# Nanobody design against a bacterial transcriptional regulator

Target, a bacterial transcriptional regulator (possibly a single domain): MKAIIEVKRRGSVFNPARKQIAEAGRGRTPDYRLSFESARTLFAELTPARLDLLNTLRGLGPSSVYALAKAAGRNYSNVHTDIARLTELGLVDRNEDDTVEVKFNAVEIRMALEQAA

Starting nanobody, numbered sequentially along the chain: QVQLVESGGGPVEAGGSLRLSCAASGRTLDNYAVAWFRQAPGKEREFLSVLFATPGATSIADSVKGRFTMSRDPAKITVYLQMNGLKPEDTAVYYCAATSRGVYGPSQMEKDMEDWGQGTQVTVSS

The two are predicted to dock like this:
Amino acid sequence: MKAIIEVKRRGSVFNPARKQIAEAGRGRTPDYRLSFESARTLFAELTPARLDLLNTLRGLGPSSVYALAKAAGRNYSNVHTDIARLTELGLVDRNEDDTVEVKFNAVEIRMALEQAA
Amino acid sequence: QVQLVESGGGPVEAGGSLRLSCAASGRTLDNYAVAWFRQAPGKEREFLSVLFATPGATSIADSVKGRFTMSRDPAKITVYLQMNGLKPEDTAVYYCAATSRGVYGPSQMEKDMEDWGQGTQVTVSS
């Protein structure tokens, strides 16, 4: 399962999603699609530090935020804030025992460019 | 807690369009994630789309991508689900739901919702 993070195109080109359905594969868990209205909004939320944190957490498996901060070599308060924001966007799962985890095996960031004039 | 009211459902011919509305009674939803679900007869409730509290962030299920679009009015009181190219398989009760808490991925989205509307029926004839 992948997280596909997209920037919406202005003017909303409404295309059939047939290509992406084929990529989901038969009987496999569908990819998680997160869309932002602009690149500015996307990278304001998905900073390099937060993207690195997703990768570190993926490698650890289910972890406390404290253990994650230690593994990332980062300040606990800042990691706690970053995890809270990533959780609000559905990129981090919080388990019943308050551990957090990343169930995606990849993150893809996609931005369709304008068609040439 | 907010009270949610859906509207805009009804009968429609295959290939047609409907726009569903979800309004919060007496308050804005600017700090809420708002989602649409549907439940067809004899099936489990299915996640369709969410508009996150984060401005401009949305997610949509692959099953309806390209046909359904979520939006919010400028006053942030009403959230819409635009449904195009409707098929008989889209016949279901459609629910809006909202939460001010975190949303933990699509598999847990339903469990994360704090407030639910009563639902609006959409019936797509062949």

All structures and binding effects here are computed estimates that only experiments could confirm.

## 1. P106H

Mutant P106H — predicted effect: strongly favorable for binding. The starting nanobody has no reliable placement on the target. With histidine at this CDR3 position, it docks with the ring against the target's Met1, Tyr32, Gly90 and Phe104. His106 also hydrogen-bonds to the target's Gly90 and Asp93 through both backbone and side chain. Proline has neither a backbone NH nor a polar side chain, which probably explains much of the gain. This mutant becomes the reference.

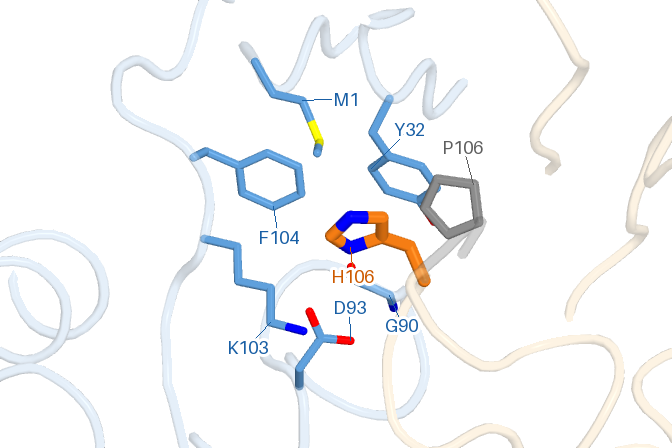
P106H near the target's Tyr32, Gly90, Asp93 and Phe104, with the old side chain gray, the new one orange and target residues blue. The close-ups each come from a single predicted structure, whose polar contacts are dashed; a bond that most other predictions lack is treated as absent in the text.

## 2. T58M and Q108N

Here T58M and Q108N are examined. Predicted binding is enhanced by the pair. In CDR2, Met58 keeps the backbone hydrogen bond that threonine makes with the target's Ser35. In CDR3, neither glutamine nor asparagine at 108 holds a steady contact in this comparison. The contacts do not explain the gain, and both swaps are carried forward.

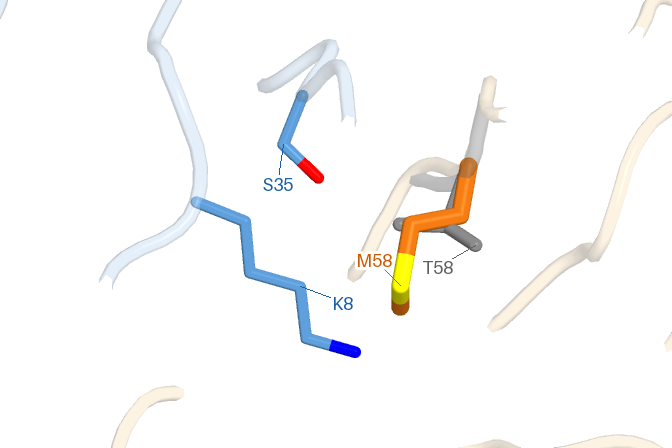
T58M with the target's Lys8 and Ser35.

## 3. F52I and Y104W

F52I with Y104W is expected to lower affinity sharply. In the reference, CDR2's Phe52 rests against the target's Leu34, Glu88 and Leu89. CDR3's Tyr104 lies against the target's Thr87 and Arg94, forming a backbone hydrogen bond with the latter. The mutant cannot be placed reliably. Isoleucine may cover the leucines less well than a flat ring, or tryptophan may be too bulky. The reference stands.

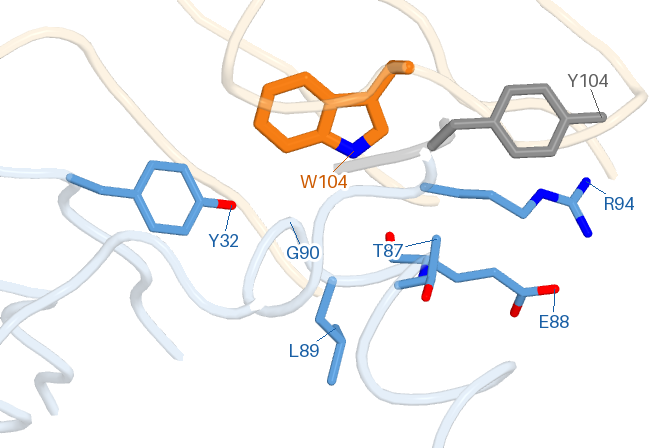
Y104W laid onto the earlier pose, near the target's Thr87, Gly90 and Arg94.

## 4. K111R and D112G

Modelled binding after K111R and D112G is stronger. In CDR3, Lys111 forms a salt bridge with the target's Glu96. Arginine instead lies against Glu96 and hydrogen-bonds to the target's Arg94 backbone, a reach that suits its broad guanidinium group. Position 112 has no steady contact before or after, though removing an acid could help indirectly. The binder's His106 regains a side-chain bond to the target's Asp93, while its Tyr104 leaves the target's Thr87. Both swaps enter the reference, their separate contributions unknown.

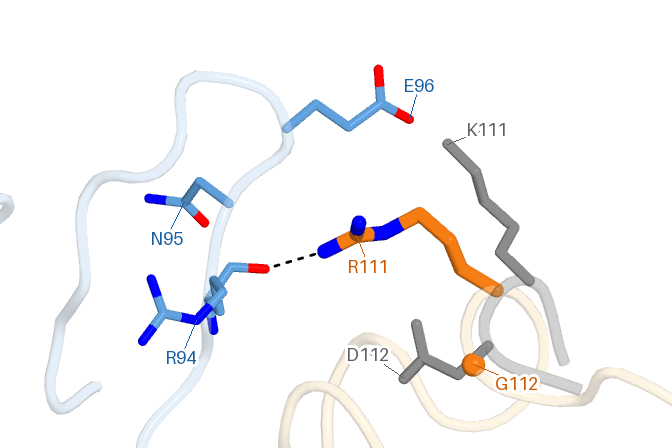
K111R and D112G with the target's Arg94, Asn95 and Glu96.

## 5. T54R and G105I

The binder is modified through T54R and G105I, and its predicted affinity falls steeply. In the reference, CDR2's Thr54 sits against the target's Glu45 and Leu89, and CDR3's Gly105 makes a backbone hydrogen bond with the target's Thr87. No dependable docking emerges for the mutant. Either larger side chain could crowd a close fit, and neither is kept.

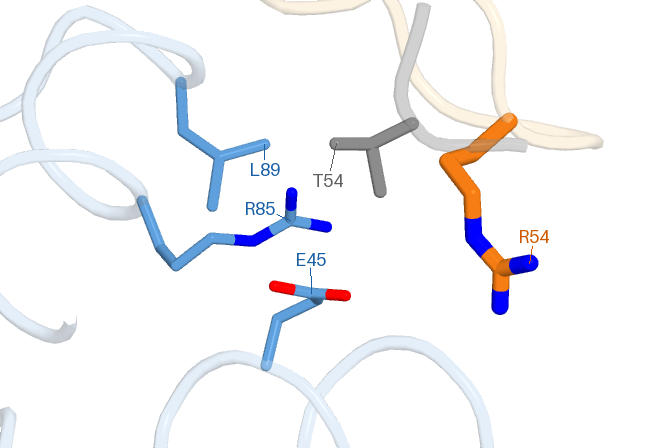
T54R laid onto the earlier pose, with the target's Glu45, Arg85 and Leu89.

## 6. P55F and H106R

Mutant P55F with H106R — predicted effect: unfavorable for binding. CDR2's Pro55 only grazes the target's Thr41, whereas phenylalanine reaches its Glu45, Arg85, Glu88 and Leu89. Meanwhile, the binder's Phe52 loses Glu88 and its Thr54 loses Glu45 and Leu89, so the new ring seems to displace its neighbors. Arg106 keeps the backbone bonds but lacks histidine's side-chain hydrogen bonds and its packing with the target's Met1, Lys103 and Phe104. The reference is unchanged.

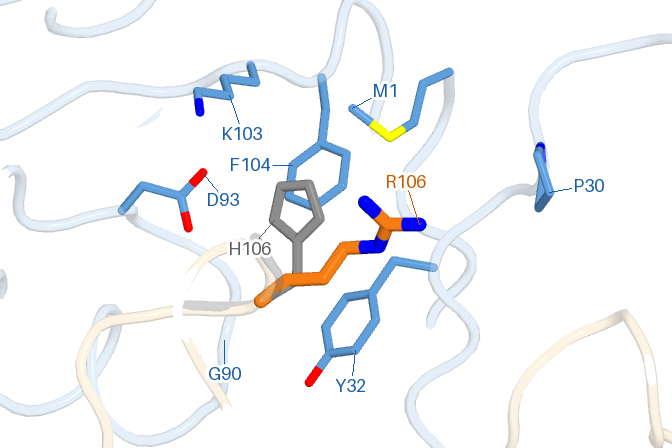
H106R among the target's Met1, Tyr32, Gly90, Asp93 and Phe104.

## 7. Y104D and G105L

Here Y104D and G105L are examined. Computed binding is greatly diminished, and the model finds no trustworthy placement. The swaps alter adjacent CDR3 residues whose backbones bond to the target's Arg94 and Thr87. Aspartate removes the ring that lies against Arg94, and leucine adds bulk where glycine has none. Either could unseat the loop, and both are dropped.

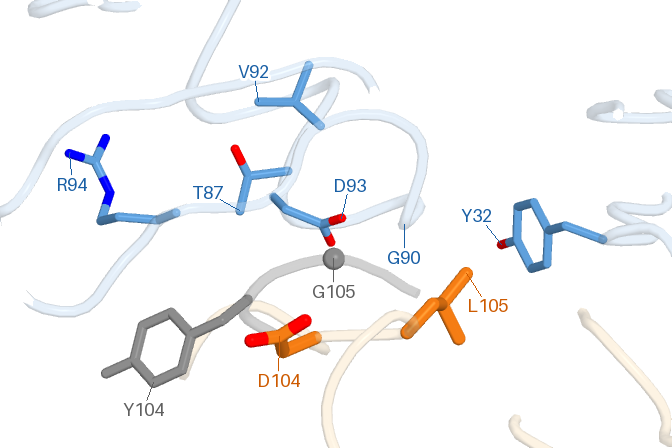
Y104D and G105L near the target's Thr87, Asp93 and Arg94.

## 8. G105H and N108I

G105H with N108I is expected to lower affinity substantially. The binder's His105 loses glycine's bond to the target's Thr87 and meets its Met1, Tyr32 and Phe104, the site His106 occupies in the reference. Backbone bonds from binder Tyr104 to target Arg94 and from binder His106 to target Gly90 disappear, suggesting that CDR3 slips out of register. Isoleucine also cannot make the side-chain bond to the Arg94 backbone that Asn108 shows in the current reference, which is retained.

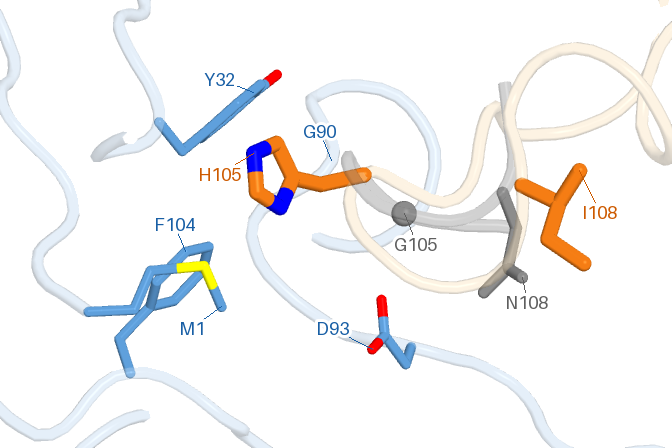
G105H and N108I near the target's Met1, Tyr32 and Phe104, with the old binder laid onto the new pose.

## 9. H106E

Predicted binding after H106E is much weaker. The binder's Glu106 keeps the backbone bonds to the target's Gly90 and Asp93, but loses histidine's side-chain bonds and its packing against the target's Gly90, Lys103 and Phe104. It also sets a negative charge beside Asp93, so repulsion probably adds to the cost. This single swap shows that the side chain matters even when its backbone bonds survive. His106 stays.

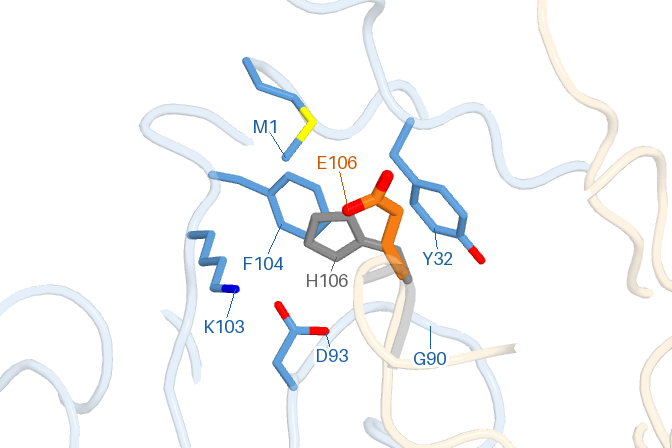
H106E with the target's Gly90, Asp93, Lys103 and Phe104.

## 10. G56L and R111K

With G56L and R111K, the binder's modelled affinity falls markedly. CDR2's Leu56 touches the target's Glu37 but gives up glycine's backbone bond to it. The loop appears to rearrange: its Pro55 gains contact with the target's Phe36 and Glu45, while its Phe52 and Thr54 lose packing on the target's helices. Lys111 restores the salt bridge with the target's Glu96 but forfeits the bond to its Arg94 backbone. Neither swap is adopted.

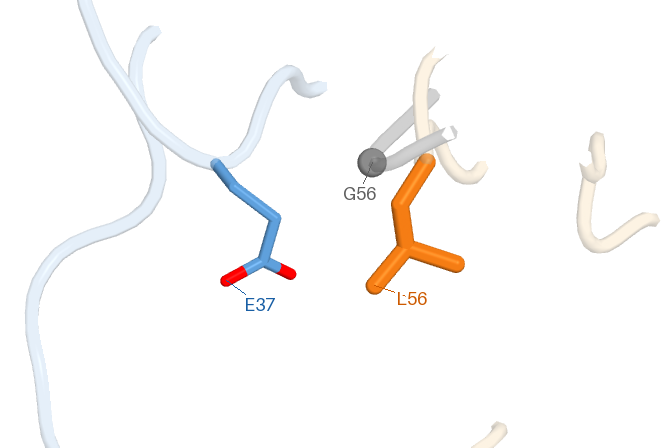
G56L beside the target's Glu37.

## 11. Y104D and H106S

Mutant Y104D with H106S — predicted effect: strongly unfavorable for binding. The binder's Asp104 loses tyrosine's contacts with the target's Arg94 and lies near the like-charged Asp93. Ser106 still hydrogen-bonds to Asp93 and touches the target's Lys103 and Phe104, but no longer engages its Met1, Tyr32 or Gly90. The pose shifts, with the binder's Val103 and Gly105 taking over backbone bonds to the target's Thr87 and Gly90. Losing both rings plausibly lets CDR3 slide. The reference holds.

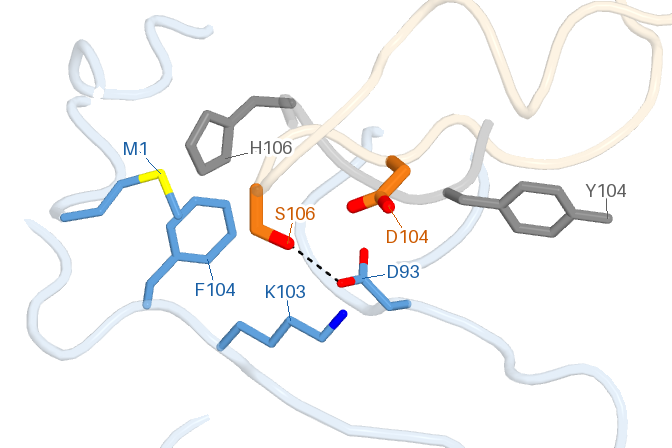
H106S and Y104D near the target's Asp93, Lys103 and Phe104, with the old binder laid onto the new pose.

## 12. G56W

Here G56W is examined. Predicted binding is diminished by it. The binder's Trp56 keeps the backbone bond to the target's Glu37 and adds packing against it. However, binder Thr54 loses the target's Glu45 and Leu89, and binder His106 loses its Lys103. Thr54 suffers the same loss in the Leu56 mutant, suggesting that bulk here disturbs CDR2's fit. Gly56 remains.

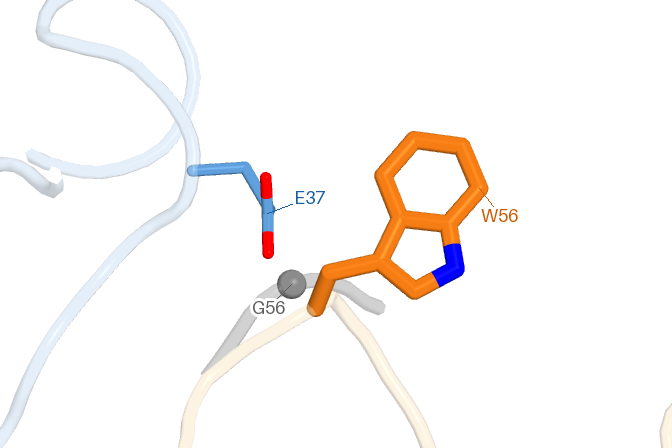
G56W beside the target's Glu37.

## 13. S107R and M109I

S107R with M109I is expected to lower affinity considerably. CDR3's Ser107 hydrogen-bonds to the target's Asp93 and Lys103. Arginine touches both without those bonds and brings a positive charge close to the lysine. The neighboring His106 also loses its side-chain bond to Asp93 and its contact with Lys103. Ile109 gives up only methionine's faint touch on the target's Tyr32, so the arginine is the likelier cause, though it is not tested alone. Both swaps are discarded.

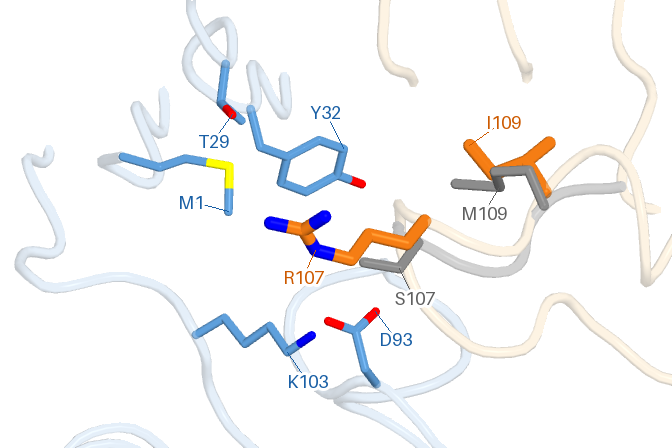
S107R and M109I near the target's Tyr32, Asp93 and Lys103.

## 14. P55G and N108S

Computed binding after P55G and N108S is far weaker. The binder's Gly55, like proline, only brushes the target. The shorter Ser108 loses asparagine's bond to the target's Arg94 backbone and just skims its Asp93. Backbone bonds from binder Gly56 to target Glu37 and from binder Gly105 to target Thr87 also vanish. Proline may help by stiffening CDR2, but the two swaps cannot be separated. The reference stands.

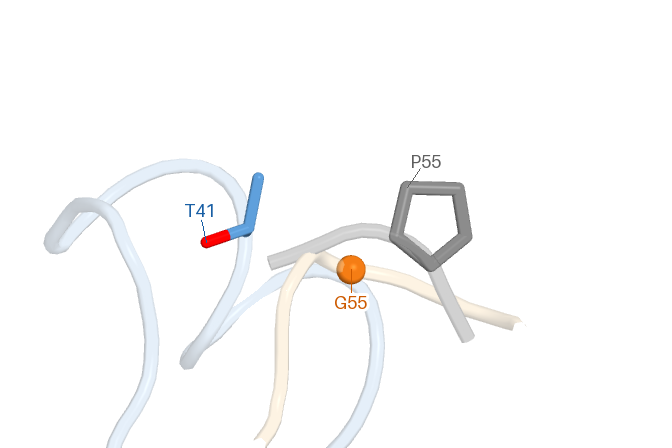
P55G near the target's Thr41.

## 15. P55G and H106F

The binder is modified through P55G and H106F, and its predicted affinity falls. Gly55 again makes only glancing contacts, and the binder's Thr54 loses the target's Glu45 and Leu89. Phe106 preserves the backbone bonds and most of histidine's packing, but its ring cannot hydrogen-bond to the target's Gly90 or Asp93. Either change could account for the decline, and neither is kept.

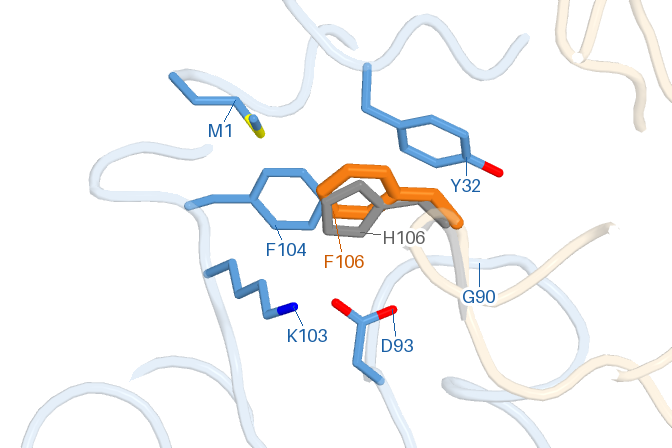
H106F among the target's Met1, Tyr32, Gly90, Asp93 and Phe104.

## The resulting design

The best design is mutant 4, which carries T58M, P106H, Q108N, K111R and D112G. It has a confidently modelled interface and is predicted to bind far better than the starting nanobody.

Final sequence: QVQLVESGGGPVEAGGSLRLSCAASGRTLDNYAVAWFRQAPGKEREFLSVLFATPGAMSIADSVKGRFTMSRDPAKITVYLQMNGLKPEDTAVYYCAATSRGVYGHSNMERGMEDWGQGTQVTVSS

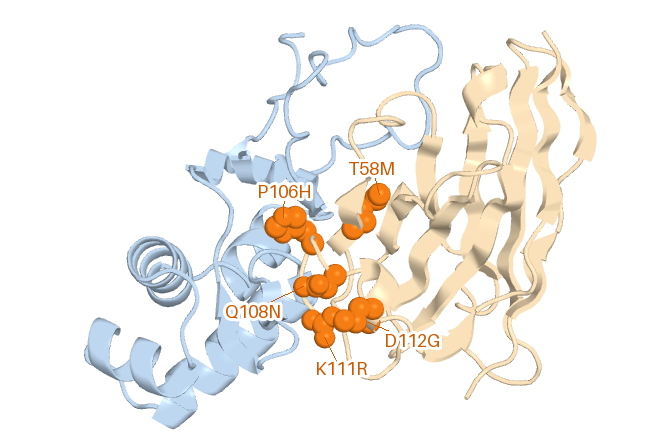
The whole final complex, with the target pale blue, the binder pale orange and side chains that differ from the start as orange spheres.

## What this target wants

In CDR3, the predictions favor histidine at 106, the best-supported choice. It combines ring packing against the target's Met1, Tyr32 and Phe104 with hydrogen bonds to its Gly90 and Asp93. Evidence for the neighbors comes from paired swaps. It points to tyrosine at 104 against the target's Arg94, glycine at 105 against its Thr87, and a small polar serine at 107 bonding to its Asp93 and Lys103. Asn108 and Arg111 both supply hydrogen bonds to the target's Arg94 backbone.

In CDR2, the predictions favor keeping Phe52 and Thr54 against the target's Leu89, along with Pro55, and backbone bonds from Gly56 and Met58 to the target's Glu37 and Ser35. The framework's Asp62 forms a salt bridge with the target's Arg33, and its Lys65 hydrogen-bonds to the target's Gln20, though neither is varied.

The predictions argue against bulk at binder positions 56 and 105, acids near the target's Asp93, and a positive charge beside its Lys103. They favor a close fit of both loops over extra side-chain contacts that come at a neighbor's expense.